# A helical minibinder against bacterial dihydrofolate reductase

The surface covered by this binder on bacterial dihydrofolate reductase comprised a loop, the helix following it, and a second helical stretch with its adjoining loop. The 64-residue minibinder lay across this patch with its first helix. All structures and binding changes described here were computed predictions, not laboratory observations.

Target sequence: MKIVIIVAVAQNGVIGRTNGEMPWHVKEDFQHFKQTTLGHPIIMGRKTFESLGKPLKGRKNIIVTRNENYKVEYDDVKIFLSLDEAIEYCRSKGEGKIFITGGGEIYRQAISLANEMIISYMKFDADGEVKFPEFSESDWKVISKEAREQFEIVTYERKN

Starting binder: QSPEVIALQNDLQWLEYILQQALFKRRRHRKEYGIGNDSPAISADIRELERAIKATTDRIKALQ

Computed backbone of the complex, before any changes:
């Protein structure tokens, strides 16, 4: 099973705010995110899901939270107490590819597990407290770059 | 599906996502400042988005 991080990162490393808010909205990046994840499970933390507001259609929406009593009014959403449990659930269902879609704590845990990263590098700085984890470029090979007006999509594959 | 309807459906999905972001902002603002102290700017954004969503939905209906 391939574990893929998908994220948008500002020039100053910001990915969001501690309350789950996105400090920017780029329509083309949202469309890229939807198309790229279509048909595959997306795994996110509670605050990221709450900022999304409702599940994205056409894929399994999976929430990770430490709150055992957390519930949502959506039948097609799964909730797990840990990232590892969410990943093992997807593996047990025979999923070929899954996406890790944030937030900062989930990315910190996922970066050691992921096979690929698809990073949208925004061409601007943003205000926010949450940053994407630093990673060693010696561990990751760039396999593609795709320019857009407001961002560049860089796909990384883990070496070894 | 016509290209116009597909484009409008994509616009609608985007507008709904942005509305959810604005609603999330209002929820956090209410938690911090109380329900009687809504931000006029956040409220105006929500109203504008709701109008745009209705207009887009109505146009999709008219084309089907």
């Amino acid at each position: 099973m391939k574990i893929v991080i998908i994220v948008a990162v500002a020039q100053n490393g910001v990915i969001g705010r501690t309350n789950g808010e996105m400090p920017w909205h780029v329509k083309e990046d949202f469309q890229h995110f939807k198309q790229t994840t279509l048909g595959h499970p997306i795994i996110m933390g509670r605050k990221t899901f709450e900022s999304l507001g409702k599940p994205l259609k056409g894929r399994k929406n999976i929430i990770v939270t430490r709150n055992e009593n957390y519930k949502v009014e959506y039948d097609d959403v799964k909730i797990f107490l840990s990232l590892d449990e969410a990943i093992e659930y997807c593996r047990s269902k025979g999923e070929g590819k899954i996406f890790i879609t944030g937030g900062g704590e989930i990315y910190r845990q996922a970066i050691s597990l992921a096979n690929e990263m698809i990073i949208s590098y925004m061409k601007f700085d943003a205000d926010g407290e949450v940053k994407f984890p630093e990673f060693s470029e010696s561990d990751w090979k760039v396999i593609s770059k795709e320019a857009r007006e407001q961002f560049e999509i860089v796909t990384y594959e883990r070496k070894n | 599906q016509s290209p116009e309807v597909i484009a409008l459906q994509n616009d609608l999905q985007w507008l709904e996502y942005i509305l959810q972001q604005a609603l999330f902002k209002r929820r956090r603002h209410r938690k911090e400042y109380g329900i009687g102290n809504d931000s006029p700017a956040i409220s105006a954004d929500i109203r504008e988005l709701e109008r745009a969503i209705k207009a887009t939905t109505d146009r999709i209906k008219a084309l089907q």

Each design made one or more replacements in the template, meaning the best binder up to that point.

## Contacts along the binder's first helix

Design 1 carried Q21→T + F24→Y + R27→H. Binder Q21 had touched target H25 and hydrogen-bonded to the S51 backbone, binder F24 had covered target N19, G20, E21, E50 and S51, and binder R27 had bonded to the target's E50 backbone. With these replacements, predicted binding weakened. No reliable pose emerged, and the loss could not be assigned to any one change.

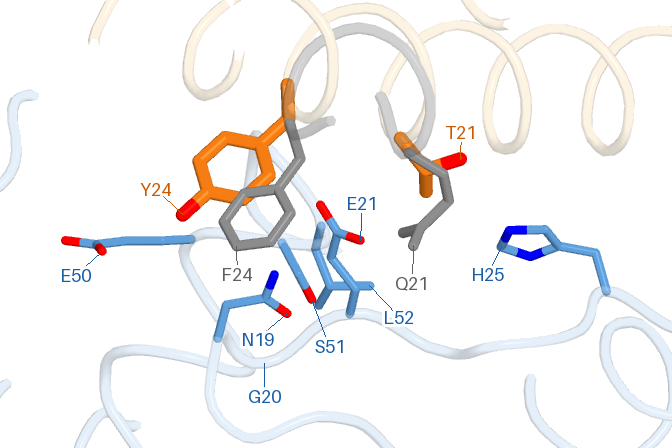
F24→Y and Q21→T near target N19, E21, H25, E50 and S51, with old side chains gray, new ones orange and target residues blue. Each close-up shows one of several predicted models, with close polar atoms joined by dashes; the text follows the consensus of the predictions, so the two can differ.

Design 2, D11→K, reversed the charge of an aspartate that formed a salt bridge with target K27. Modelled binding, given this replacement, stayed about level, and the template was retained. The lysine only grazed K27, suggesting that the bridge had contributed little.

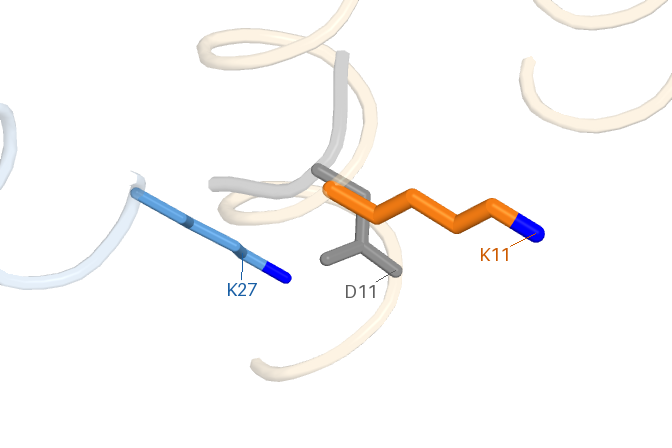
D11→K beside target K27.

Design 3, Y17→M, replaced a ring resting against target F30 and L52. Per the model, it impaired recognition of the target. The methionine lay against target S51 and L52, and the binder shifted, with its Q13 leaving target K34 for the K54 backbone and its W14 losing target V26. The ring may have helped seat the helix against F30.

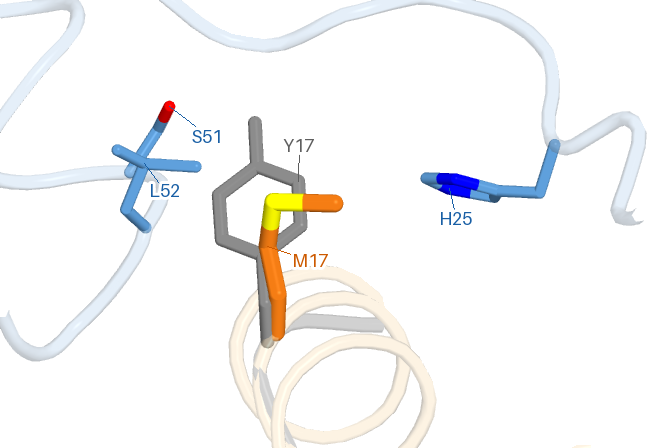
Y17→M near target H25, S51 and L52, with the old binder laid onto the new pose.

## The target loop around N19 and E21

Design 4, R28→E, reversed the charge of a side chain touching target N19. Predicted affinity turned out higher, and this design became the template. The glutamate still touched N19, so the contacts alone did not explain the gain.

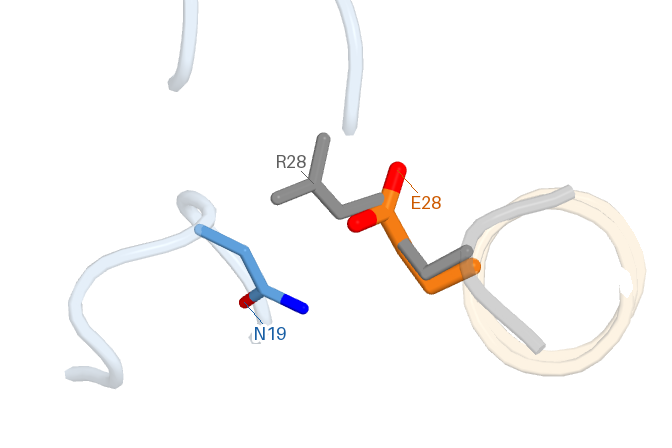
R28→E beside target N19.

Design 5, K25→N, shortened and neutralized a side chain lying against target E21. Applied to the template, it strongly disfavored binding in the model. The asparagine touched and hydrogen-bonded to E21, while binder F24 lost contact with that residue. The new bond may have been poor compensation for disturbed packing on the loop.

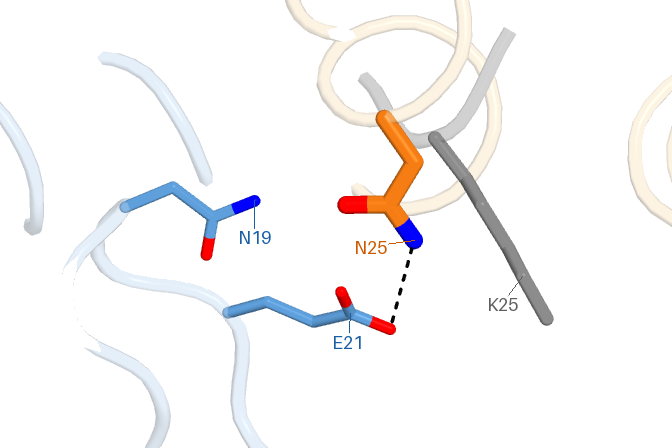
K25→N near target N19 and E21.

Design 6, E28→D, removed a methylene from the glutamate resting on target N19. It was predicted to be a much poorer binder than the template. The aspartate hydrogen-bonded to N19 in place of the earlier packing. Since the charge was unchanged, shorter reach or aspartate's lower helix propensity may have been responsible.

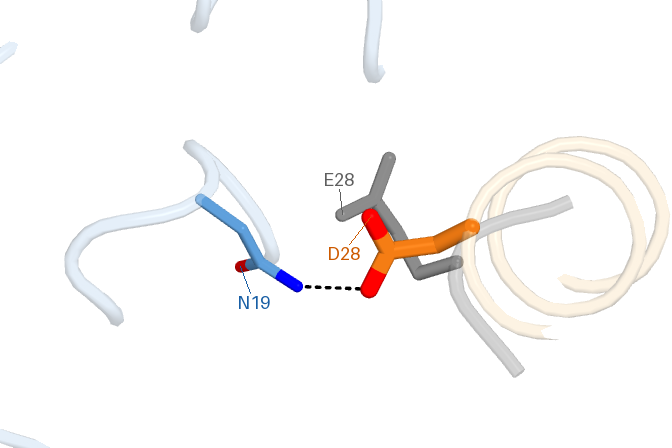
E28→D beside target N19.

## The target stretch from H25 to K34

Design 7 combined W14→Y + I18→L + E28→Q. The tryptophan had touched target H25, V26, K27 and F30, the isoleucine target H25, and the glutamate target N19. With these replacements, computed binding improved, and all three entered the template. The tyrosine gave up H25 but hydrogen-bonded to the target's K27 backbone, the leucine and glutamine kept their predecessors' partners, and binder N10 gained a hydrogen bond to target K34. No single replacement could be credited.

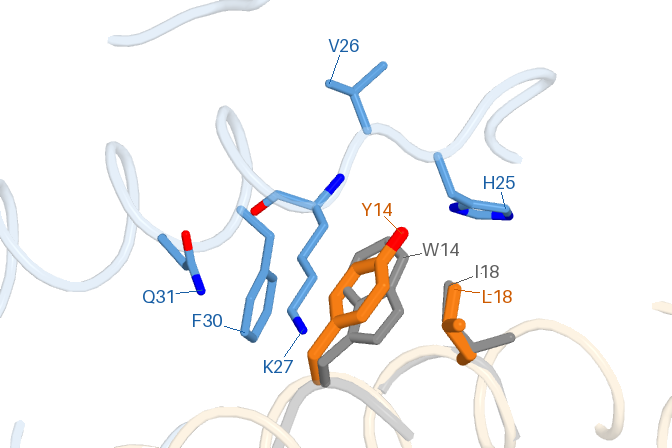
W14→Y and I18→L near target H25, V26, K27, F30 and Q31.

Design 8, Q13→D, replaced a glutamine that touched and hydrogen-bonded to target K34. Predicted binding to the target rose, making this the new template. The aspartate formed a salt bridge with K34 and rested against target F30. Binder E16 also paired with target K57 and binder Y17 hydrogen-bonded to target H25, although binder F24 lost target G20. A negative charge plausibly suited this lysine-rich part of the surface.

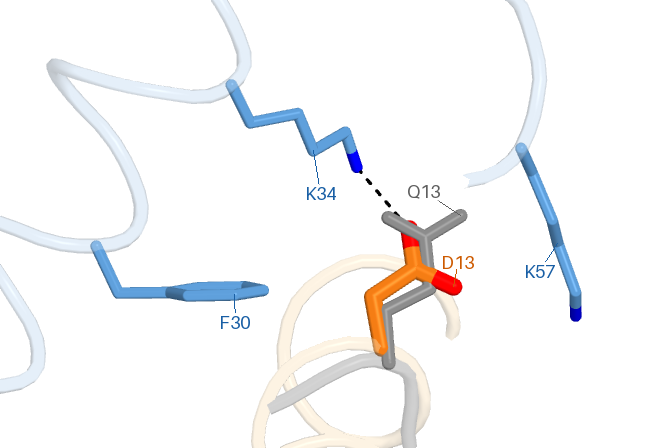
Q13→D near target F30, K34 and K57.

Design 9 carried D13→L + Q21→R + Q28→I. The aspartate had engaged target F30 and K34, binder Q21 had linked target H25 and S51, and binder Q28 had only brushed target N19. Per the model, the combination severely impaired recognition. The leucine touched K34 without a salt bridge, the arginine left S51 to bond to the target backbone at M22 and W24, and the isoleucine rested on N19. Binder N10, E16 and Y17 also lost polar links, which the added contacts apparently could not offset.

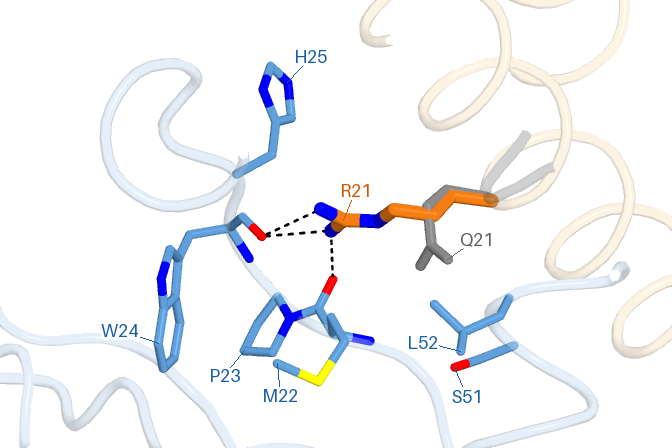
Q21→R near target M22, W24, H25 and S51.

Design 10, Y14→W, restored tryptophan where the tyrosine lay against target V26, K27 and F30. Computed affinity turned out essentially unchanged, so the tyrosine stayed. The tryptophan kept those partners and added target H25, while binder D13 gained a salt bridge to target K57. Either ring seemed adequate, hinting that design 7 owed its gain to its other replacements.

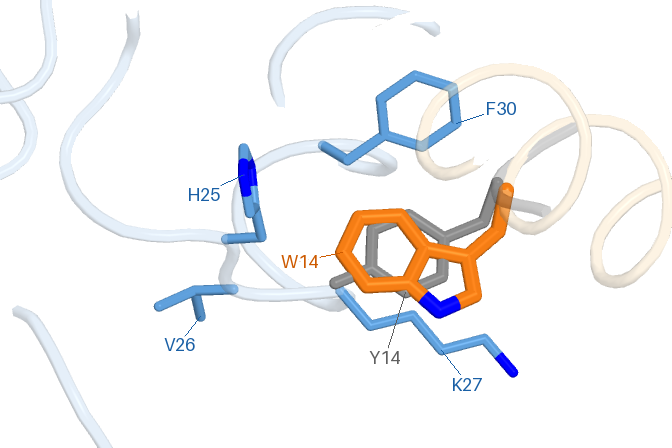
Y14→W against target H25, V26, K27 and F30.

## The center of the interface and its flanks

Design 11 combined E16→D + Q21→W + K25→R. The glutamate had paired with target K57, the glutamine had spanned target H25 and S51, and the lysine had touched target E21. Applied to the template, the set heavily disfavored predicted binding. The aspartate switched to target K54, and the arginine found no lasting partner. The tryptophan lay against target E21, M22 and H25, hydrogen-bonding to H25 instead of S51. Losing the S51 backbone bond may have contributed, though its effect was not isolated.

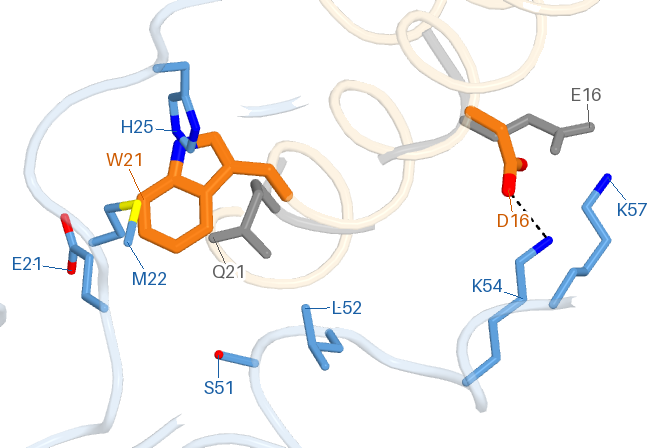
Q21→W and E16→D near target E21, M22, H25, S51, K54 and K57.

Design 12, Y14→N, put a small amide in place of the ring covering target V26, K27 and F30. The model made it a far poorer binder than the template and could not place it reliably. Since tyrosine and tryptophan had performed alike, this position probably needed a broad aromatic surface.

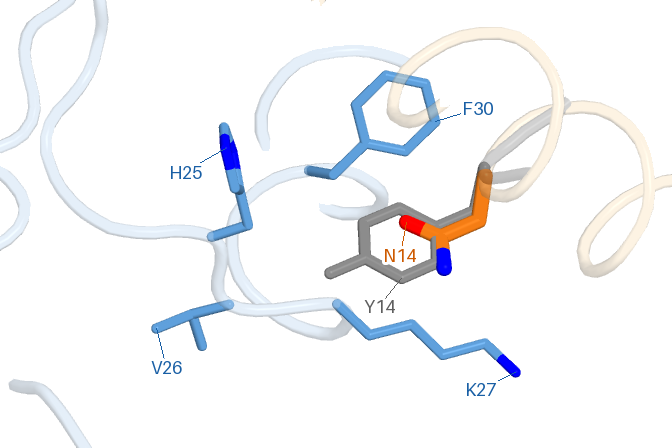
Y14→N near target H25, V26, K27 and F30, with the variant laid onto the template's pose.

Design 13 carried L18→N + Q21→N + Q28→I. Binder L18 and Q21 had both touched target H25, with Q21 also bonding to the target's S51 backbone, while binder Q28 had skimmed target N19. With these replacements, modelled binding weakened sharply. Binder N18 hydrogen-bonded to H25, binder N21 lost the S51 bond, and the isoleucine touched target N19 and E21. Binder Y17 also came away from H25. Asparagine may have been too polar at position 18, too short at 21, or both.

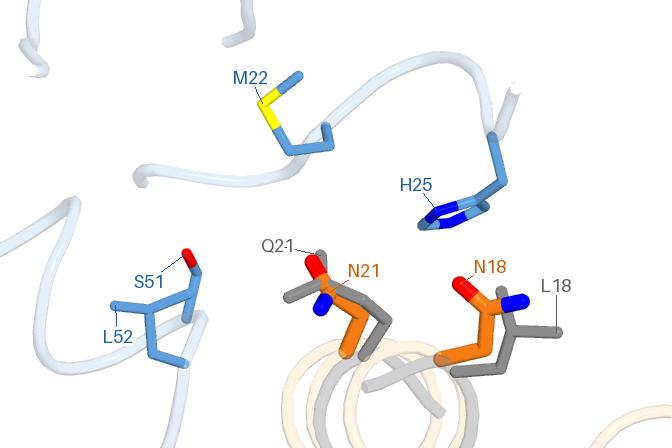
Q21→N and L18→N near target M22, H25, S51 and L52.

Design 14 combined L18→Q + Q21→S + R27→Y. The leucine had rested on target H25, the glutamine had linked target H25 and S51, and the arginine had bonded to the target's E50 backbone. Given these replacements, predicted binding dropped steeply. Binder Q18 and Y27 made no consistent contact, and the serine hydrogen-bonded to H25 while binder Y17 lost its own bond there. Giving up both backbone bonds along with the leucine's packing was a plausible cause.

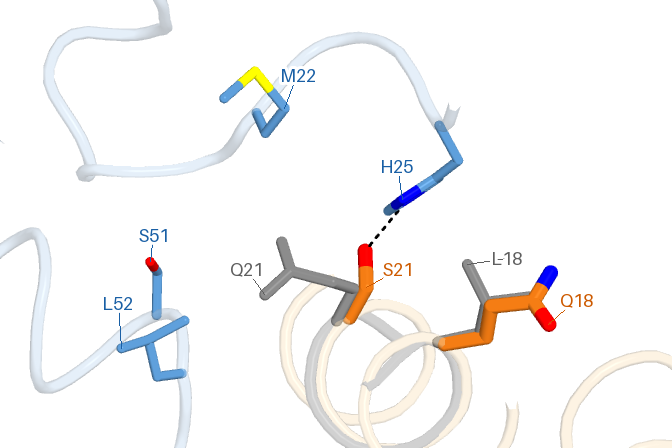
Q21→S and L18→Q near target M22, H25, S51 and L52.

Design 15 carried D11→Y + D13→L + Q21→I. The aspartates had formed salt bridges with target K27 and K34, respectively, and the glutamine had engaged target H25 and S51. Per the model, recognition of the target was greatly impaired. There was no dependable pose to explain why. Position 11 had tolerated lysine, so positions 13 and 21 seemed the likelier sources of the loss.

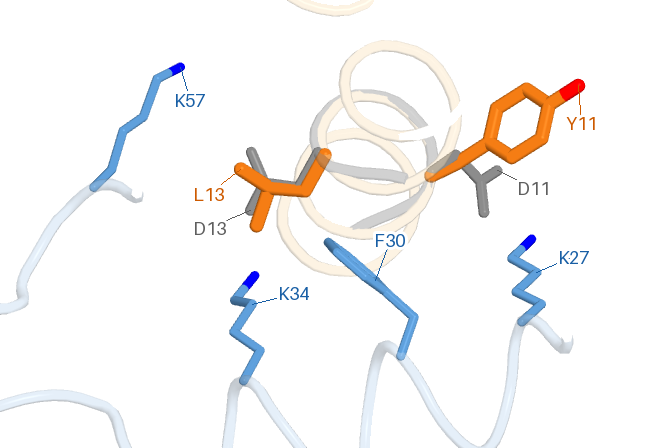
D13→L and D11→Y near target K27, F30, K34 and K57, with the variant laid onto the template's pose.

Design 16, Y17→S, removed a ring that touched target H25, F30 and L52 and hydrogen-bonded to H25. Predicted affinity turned out lower. The serine kept only the F30 contact. Together with the methionine result, this suggested that tyrosine's size and shape helped it span both sides of the site.

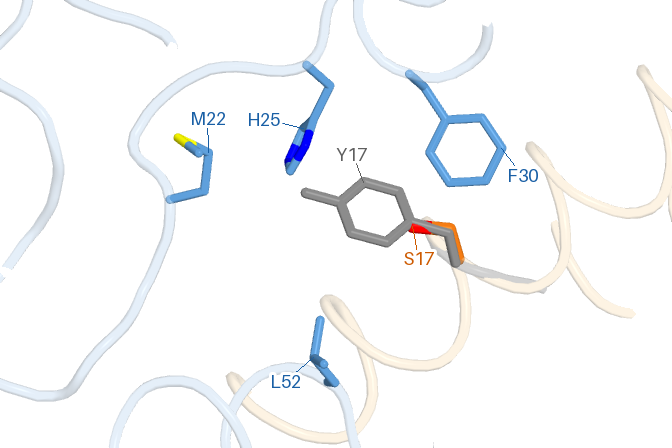
Y17→S near target M22, H25, F30 and L52.

Design 17 combined D13→L + F24→H + Q28→T. The aspartate had engaged target F30 and K34, the phenylalanine had covered target N19, E21, E50 and S51, and the glutamine had scarcely reached N19. The result was predicted to be a much poorer binder than the template. The histidine and threonine both hydrogen-bonded to N19, the former through the target's backbone, while the leucine merely touched K34. Binder E16 and Q20 lost target K57 and K54, respectively. The missing salt bridges may have outweighed the new hydrogen bonds.

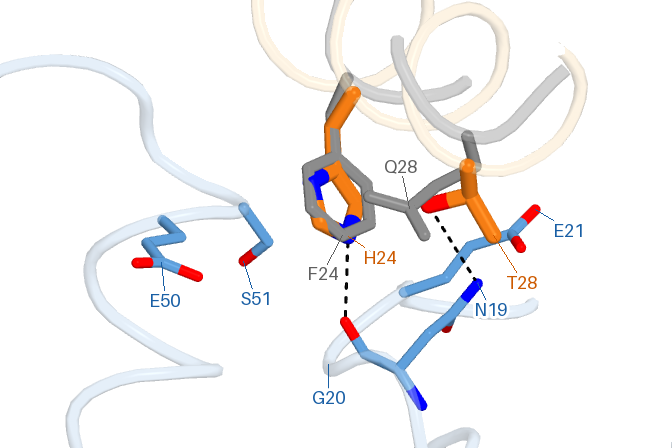
F24→H and Q28→T near target N19, G20, E21, E50 and S51.

## The interface as a whole

Design 8 ranked highest overall and was predicted to bind far better than the starting binder, with a confidently modelled interface. It differed from the start by Q13→D + W14→Y + I18→L + R28→Q.

Final binder: QSPEVIALQNDLDYLEYLLQQALFKRRQHRKEYGIGNDSPAISADIRELERAIKATTDRIKALQ

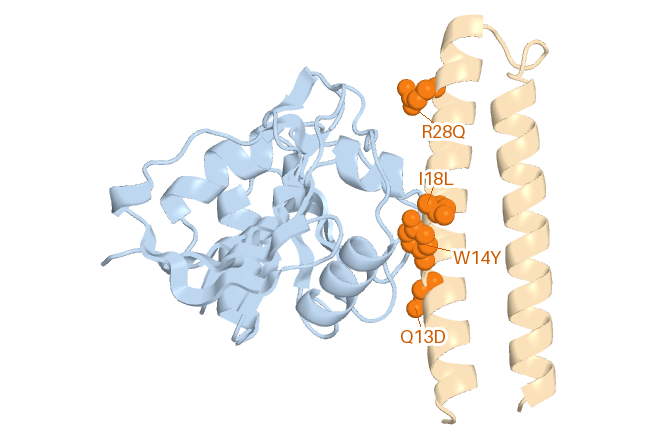
The final complex, with the target pale blue, the binder pale orange and the side chains that differ from the start as orange spheres.

The predictions favored a helix with an aromatic center: tyrosine or tryptophan at binder position 14 against target V26, K27 and F30, and tyrosine at 17 across target H25, F30 and L52. Beside this center, they favored aspartate at 13 facing target K34, accompanied by binder E16 facing target K57. Toward the target's N19–E21 loop, lysine outranked asparagine at binder position 25, and glutamate outranked arginine and aspartate at 28, where the best design carried the similarly long glutamine. Position 11 tolerated either charge.

The best design also held leucine at 18 on target H25, glutamine at 21 on the target's S51 backbone, phenylalanine at 24 between the loop and target E50 and S51, and arginine at 27 on the E50 backbone. These positions were only changed in combinations, so their individual value was less certain, although every design that replaced binder Q21 ranked lower. The predictions argued against removing the central rings, giving up the charge at 13, or trading packed side chains for short polar ones, even when those formed new hydrogen bonds.